A proline, its side chain looped back onto its own backbone, sits in a helical stretch of the target, an EthD domain-containing protein from Pseudonocardia. The site around it spans helices and strands and mixes nonpolar side chains with polar ones. The binder is a 94-residue minibinder.

Target sequence: MFQLTALYNHPEDPAAFDKHYTEVHAVIAKKIPGLLRYTISHPGPDAEGNKPAHYLVAVLDFPDEATFGAGMSGEHGQAAVADLPNFAGAGVTLLTGPSEEV

Starting binder: SYNLDAQDRKDIRAIVFLLKLAAESADKPGNARMLFGLLVRLFGELVKKLEKKGLTTDDTARIVKAQLNGDRAMIRILEPVVREVKRIRAAENQ

Backbone model:
């Protein structure tokens, strides 16, 4: 398995972030070929009750690195990454790597 | 001075955003390859659009570079993007 994790920083306008993500970004990203699973999470407060470090966490699973690379280099993968500046202006961290079930 | 409209400026900001993301992802080679391919496509599209306004590839590269405020990591990523776009466009003109 190969996994992409996107960690989005807290936006100035969370409602606008969520609207664009749901109506535009996720629609594009769902079309990335080879995508096995795509989940999002709005993290809750940390153990001390404080605001979490990130506003939204997206996890995308692919069968292997080659499928991930082909999907991200294609039309929909490129469109998804090109869309990031439209809503993720506060910043995003992209983590990629092999993944396995434990 | 280059007669850039609002959409051109938005496209430049998107390229700058992606250059910053690529610089921040330098320790993750898979991310770097993905972002390089995207940057080549988007910068190339900007080059083609701005040619209609009389700008060369080098003019467009200077416009983008000016928005990097001397950031060495982003400049180092931009340089091969510009070279690759020049290579592709030279091949298209044959």
């Amino acid at each position: 398995m190969f996994q992409l994790t996107a960690l989005y920083n807290h936006p100035e306008d969370p409602a606008a972030f969520d609207k664009h993500y749901t109506e535009v970004h996720a629609v594009i990203a769902k079309k990335i070929p080879g995508l096995l699973r795509y989940t999002i999470s709005h993290p809750g407060p940390d153990a001390e009750g404080n605001k979490p470090a990130h506003y939204l966490v997206a996890v995308l699973d692919f069968p292997d690195e080659a499928t991930f690379g082909a999907g991200m280099s294609g039309e929909h993968g490129q469109a998804a990454v090109a869309d990031l500046p439209n809503f993720a202006g506060a910043g995003v961290t992209l983590l990629t790597g092999p993944s396995e079930e434990v | 001075s280059y007669n850039l409209d609002a959409q051109d400026r938005k496209d430049i900001r998107a390229i700058v955003f992606l250059l910053k993301l690529a610089a921040e992802s330098a320790d993750k080679p898979g991310n770097a390859r993905m972002l390089f391919g995207l940057l080549v496509r988007l910068f190339g599209e900007l080059v083609k659009k701005l040619e209609k306004k009389g700008l060369t590839t080098d003019d467009t590269a200077r416009i983008v570079k000016a928005q990097l405020n001397g950031d060495r990591a982003m400049i180092r990523i931009l340089e091969p993007v510009v070279r690759e776009v020049k290579r592709i466009r030279a091949a298209e003109n044959q």

All structures and shifts in binding here come from computation, not experiment.

At the start, binder helix 1 rests A14 on target P85, F17 on target L84, P85 and A88, and L21 on target V92. On binder helix 2, N31 hydrogen-bonds to target L94 and T96, M34 meets target M72, L38 meets target V81, and R41 hydrogen-bonds to target Q78. Each trial swaps binder residues in the reference, the best design so far, which at first is the starting binder.

Does the F17→I variant bind the target more tightly or more loosely than the reference?

Prediction: Far more loosely. On helix 1, F17 lies against target L84, P85 and A88, whereas the isoleucine variant cannot be placed reliably. This patch probably needs the broad face of a ring.

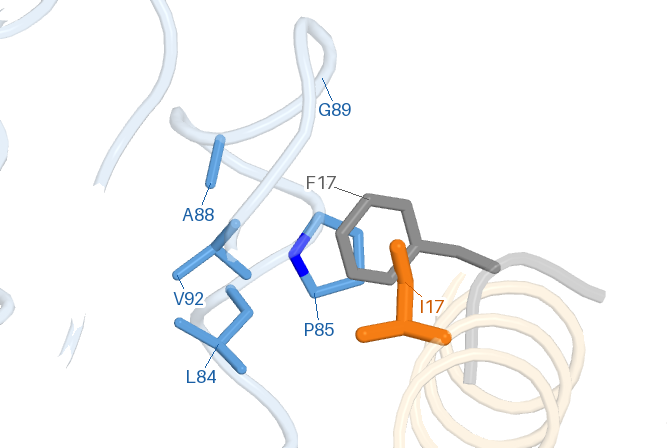
F17→I near target L84, P85, A88 and V92, with the old side chain gray, the new one orange and target residues blue. Dashes in these pictures mark polar contacts in a single prediction; the text counts only contacts that most of the models share.

Does L21→E make this a weaker binder?

Prediction: Yes, a weaker binder. The helix 1 leucine touches target V92, and with glutamate no dependable pose emerges. A charge is likely costly beside this nonpolar strand residue.

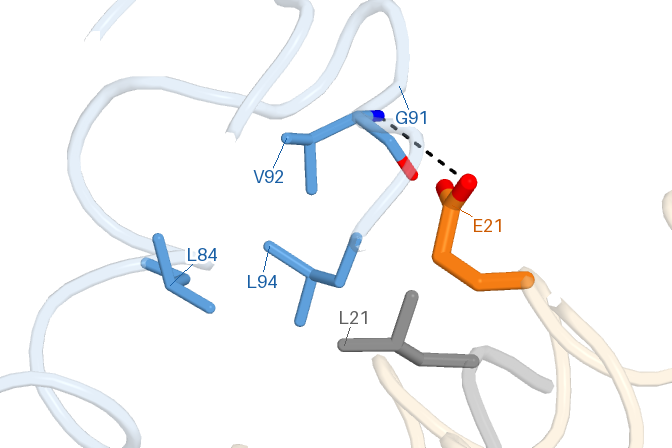
L21→E with target L84, V92 and L94.

Which direction does binding move with K28→L?

Prediction: Nowhere; it stays about flat. The lysine, in a binder loop, grazes target L95, and leucine only skims target L94 and L95, apparently burying too little to matter. K28 stays.

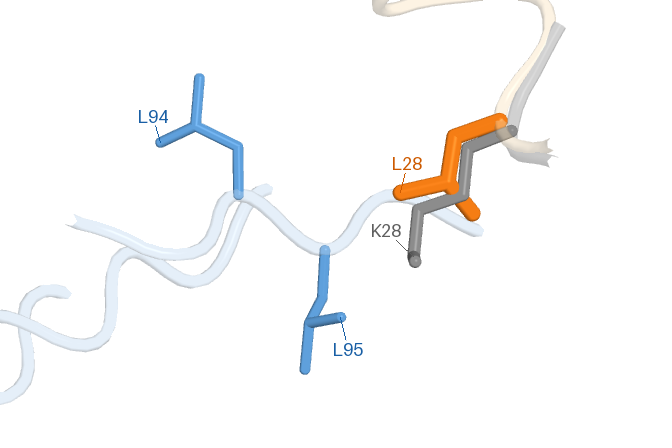
K28→L beside target L94 and L95.

What does R41→Y do to affinity for the target?

Prediction: Reduces it. From helix 2, arginine leans on target Q78 and hydrogen-bonds to it, while the tyrosine variant's placement is uncertain. A rigid, bulky ring may fit poorly here.

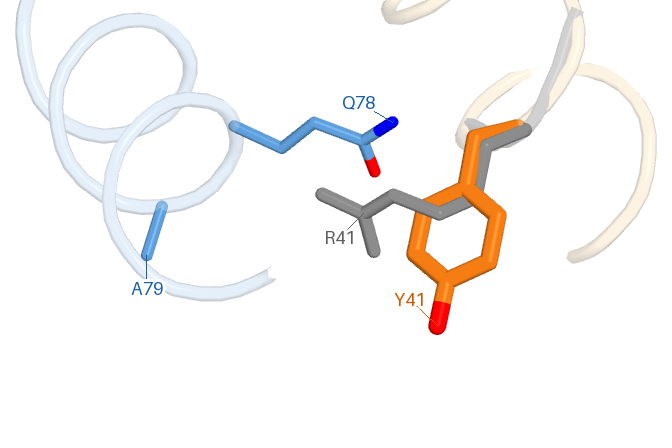
R41→Y near target Q78 and A79, with the variant laid onto the earlier design's pose.

Can the L38→F variant out-bind the reference?

Prediction: No, it roughly ties. The ring on helix 2 keeps leucine's contact with target V81 and adds target M72, while binder M34 gains target L94 and T96. However, binder N31 loses its hydrogen bond to target T96. These changes may cancel, and L38 stays.

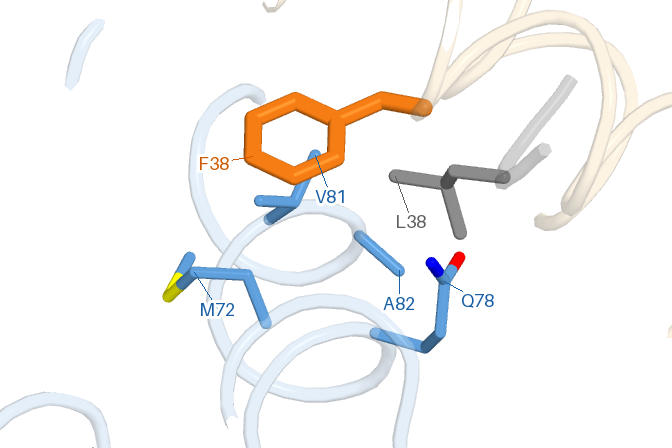
L38→F among target M72, Q78, V81 and A82.

Does N31→V help or hurt?

Prediction: Helps greatly. On helix 2, asparagine hydrogen-bonds to the backbone of target L94 and to target T96, and valine replaces those bonds with packing against the same pair. Polar groups must shed water to pair up, so a compact nonpolar side chain may be the better bargain on this strand. V31 enters the reference.

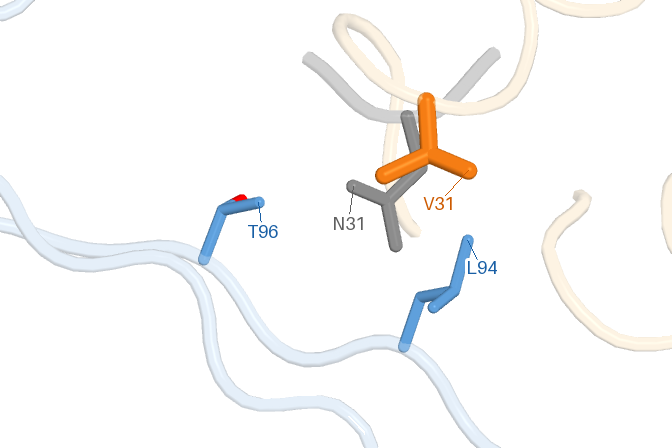
N31→V against target L94 and T96.

Does the R41→G variant hold the target more tightly or more loosely than this new reference?

Prediction: Much more tightly. Glycine gives up the hydrogen bond to target Q78 and hardly reaches it. Binder A14 moves from target P85 to A82, binder L18 gains target V81, and binder V31 gains target L95, while binder M34 and L38 lose target V81 and A82, respectively. Removing bulk may let the helices settle better, which would also fit tyrosine's result. G41 is carried forward.

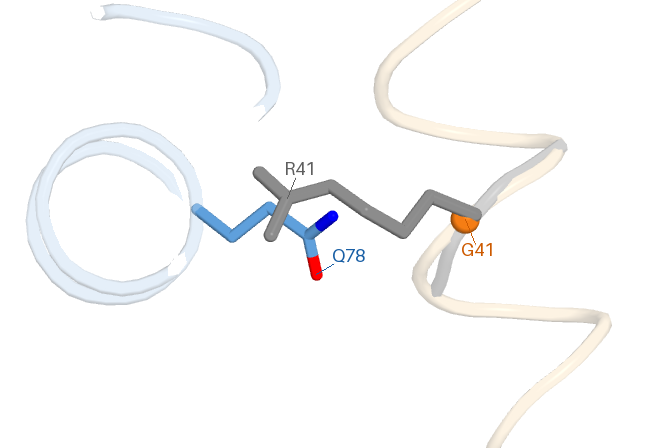
R41→G near target Q78, with the old binder laid onto the new pose.

Is the binder weaker with L21→F?

Prediction: Yes, much weaker. Leucine now touches target V92 and L94, but phenylalanine keeps only the former. Binder F17 also loses target A88, and binder K28 and V31 lose target L95. Taken with the glutamate trial, this suggests that both size and nonpolar character matter here.

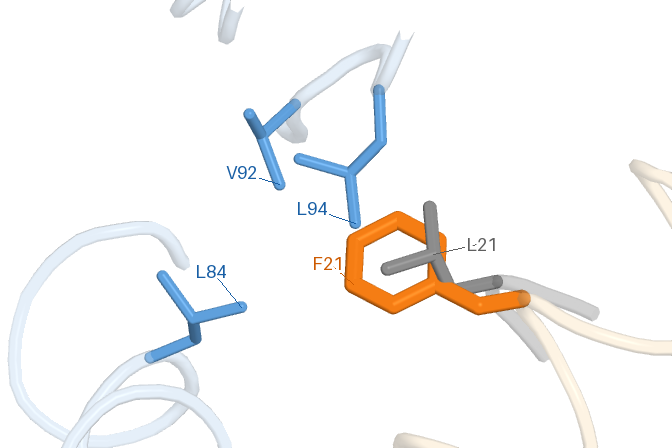
L21→F with target L84, V92 and L94.

Which way does E45→N move binding?

Prediction: Upward. The helix 2 glutamate has no lasting target contact, whereas asparagine hydrogen-bonds to target Q78, and binder L38 picks up target M72. A neutral amide can both donate and accept hydrogen bonds, which plausibly suits a glutamine partner. N45 joins the reference.

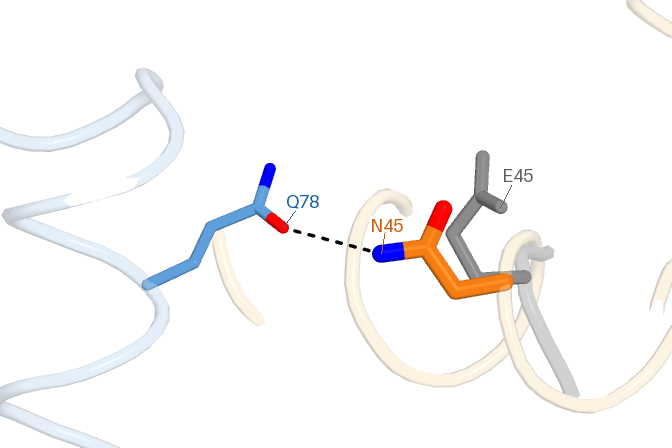
E45→N beside target Q78.

What happens to affinity with L18→D?

Prediction: It falls steeply. Leucine on helix 1 rests against target V81, which aspartate only brushes. Binder M34 loses target T96, and binder L38 loses target M72. The likely cost is weaker packing combined with a charge next to a nonpolar side chain.

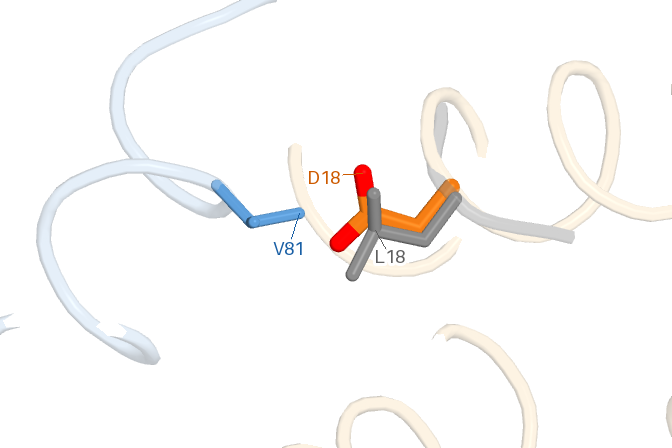
L18→D beside target V81.

Can the V31→W variant bind better than the reference?

Prediction: No, it falls far short. Valine covers target L94, L95 and T96. Tryptophan drops target L95 and adds target L4, F68 and M72, but the pose shifts, parting binder L21, K28 and M34 from target V92, L95 and T96, respectively. The large ring seems to win its contacts at its neighbors' expense.

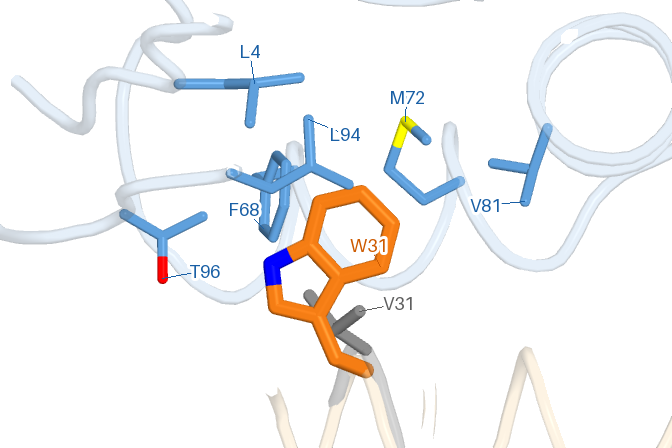
V31→W among target L4, F68, M72, L94 and T96, with the old binder laid onto the new pose.

Do A14→F, F17→V and L38→V together help or hurt?

Prediction: They hurt badly. In the reference, binder A14 meets target A82, binder F17 spans target L84, P85, A88 and V92, and binder L38 touches target M72, Q78 and V81. The variant has no trustworthy pose. Losing the F17 ring is a plausible cause, given the isoleucine trial, but no swap is isolated.

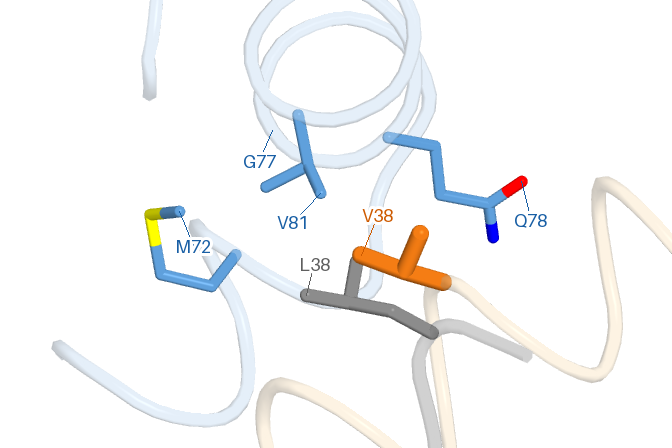
L38→V with target M72, G77, Q78 and V81.

Is binding tighter or looser than the reference with V31→L?

Prediction: Far looser. Of valine's partners, target L94, L95 and T96, leucine retains only the first. Binder K28, M34 and L38 also lose target L95, T96 and M72, respectively. As with tryptophan, a side chain larger than valine appears to spoil the fit.

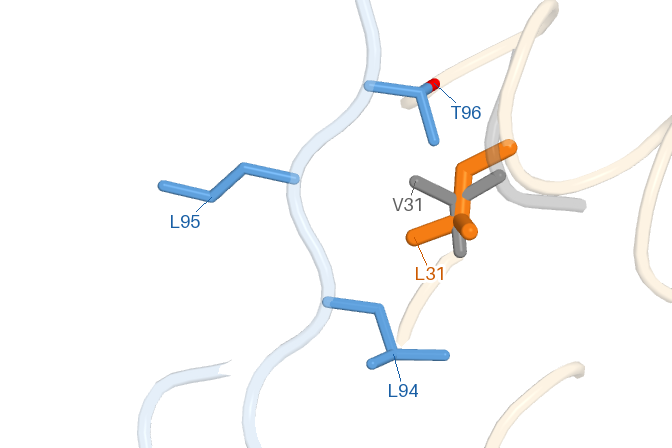
V31→L against target L94, L95 and T96.

Do I12→T, L18→T and L38→V together weaken the binder?

Prediction: Not weaker; stronger, in fact. Position 12 on helix 1 has no stable target contact before or after. Binder T18 still touches target V81, and binder V38 keeps target M72 and V81 but leaves Q78. Binder F17 loses target A88 and V92, and binder M34 loses target T96. These contacts do not explain the gain, and no single swap can claim it. All three are carried forward.

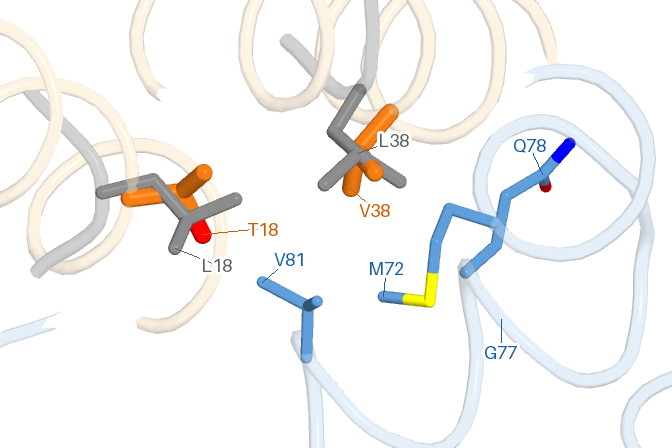
L38→V and L18→T with target M72, G77, Q78 and V81.

In which direction does G37→L take binding?

Prediction: Neither way; it stays about level. Glycine and leucine alike make only glancing contact from helix 2 with target S73. Binder L35 gains target L94 while binder V38 loses target M72, perhaps an even trade. G37 stays.

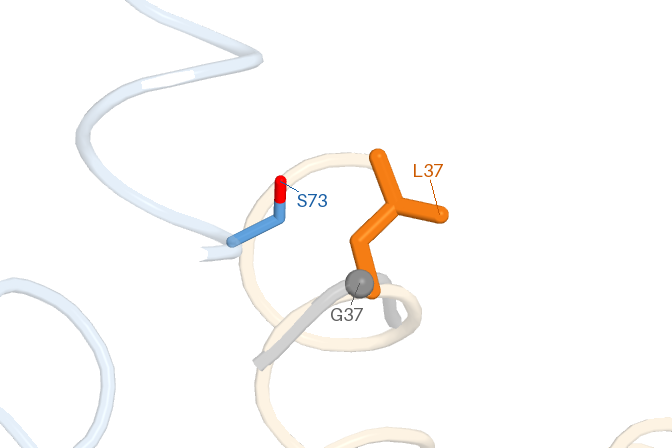
G37→L beside target S73.

What does L42→F do to affinity?

Prediction: Lowers it. Leucine on helix 2 sits against target Q78 and A82. Phenylalanine keeps both and adds target V81, but binder V38 comes away from target M72, so the ring may disturb nearby packing.

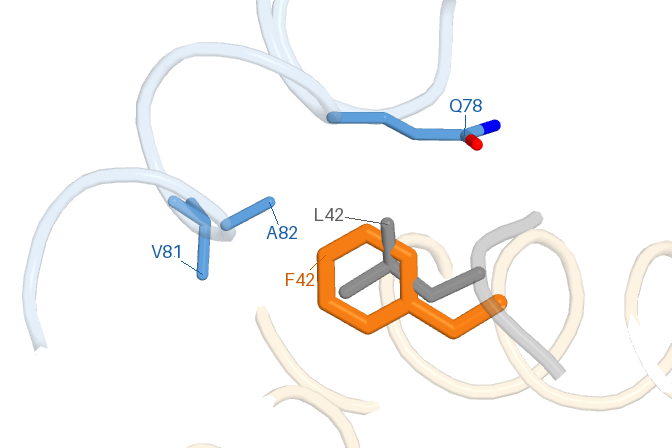
L42→F with target Q78, V81 and A82.

Can a variant with A14→G, K28→F and R33→Y out-bind the reference?

Prediction: No, it falls well short. Glycine loses alanine's contact with target A82, and phenylalanine only grazes target L95, where lysine lies snugly. On helix 2, tyrosine forfeits arginine's salt bridge with target E65 and finds no steady partner. Any of these losses could contribute.

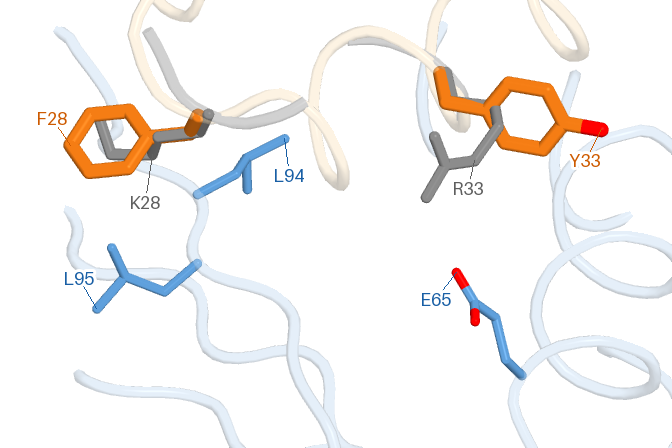
K28→F and R33→Y with target E65, L94 and L95.

Does K10→Q help or hurt?

Prediction: Neither. Both side chains scarcely reach target N86 from helix 1, so the charge at this fringe position seems unimportant. K10 stays.

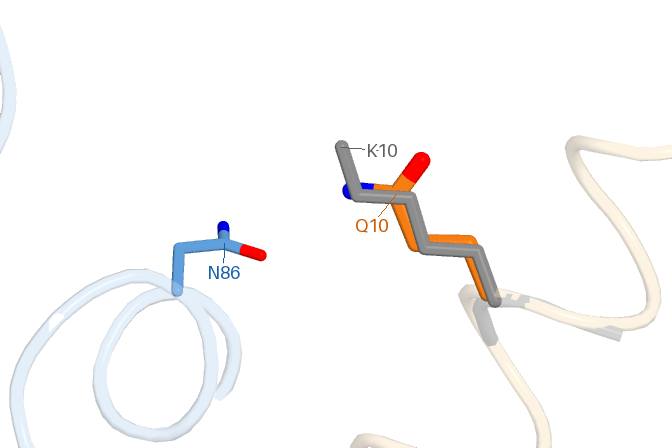
K10→Q beside target N86.

The best design overall carries I12→T, L18→T, N31→V, L38→V, R41→G and E45→N. Its interface is modelled with confidence, and it is predicted to bind far better than the start.

Final binder: SYNLDAQDRKDTRAIVFTLKLAAESADKPGVARMLFGVLVGLFGNLVKKLEKKGLTTDDTARIVKAQLNGDRAMIRILEPVVREVKRIRAAENQ

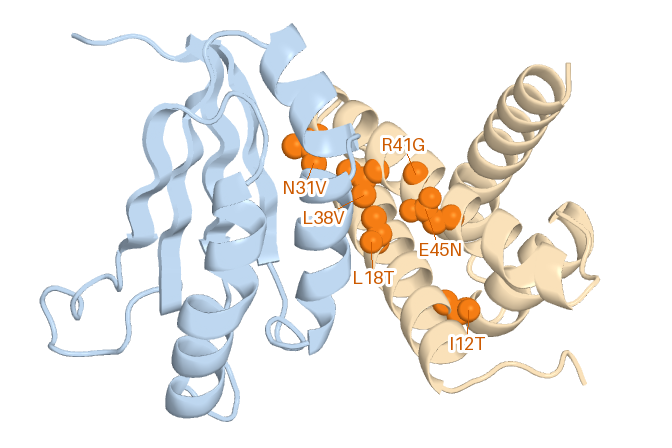
The whole final complex, with the target pale blue, the binder pale orange and side chains that differ from the start as orange spheres.

For this target, the predictions favor a mostly nonpolar face with closely matched side-chain sizes. Along the strands, they favor a compact valine at binder position 31 against target L94, L95 and T96, and leucine at binder position 21 against target V92 and L94. Over the helices, they favor the ring of binder F17 on target L84 and P85, leucine at binder position 42 on target Q78 and A82, and glycine at binder position 41. Binder A14 on target A82, binder T18 and V38 around target V81, binder K28 on target L95, and binder M34 on target F68 and M72 complete the packing, though their individual worth is less certain.

The polar contacts in the favored design have specific partners: the amide of binder N45 pairs with target Q78, and the positive charge of binder R33, never swapped alone, pairs with target E65. On the binder, the predictions argue against acidic residues at 18 and 21, a smaller branched residue at 17, leucine or tryptophan at 31, and aromatic rings at 21, 41 and 42, even where the larger side chain touches more of the target.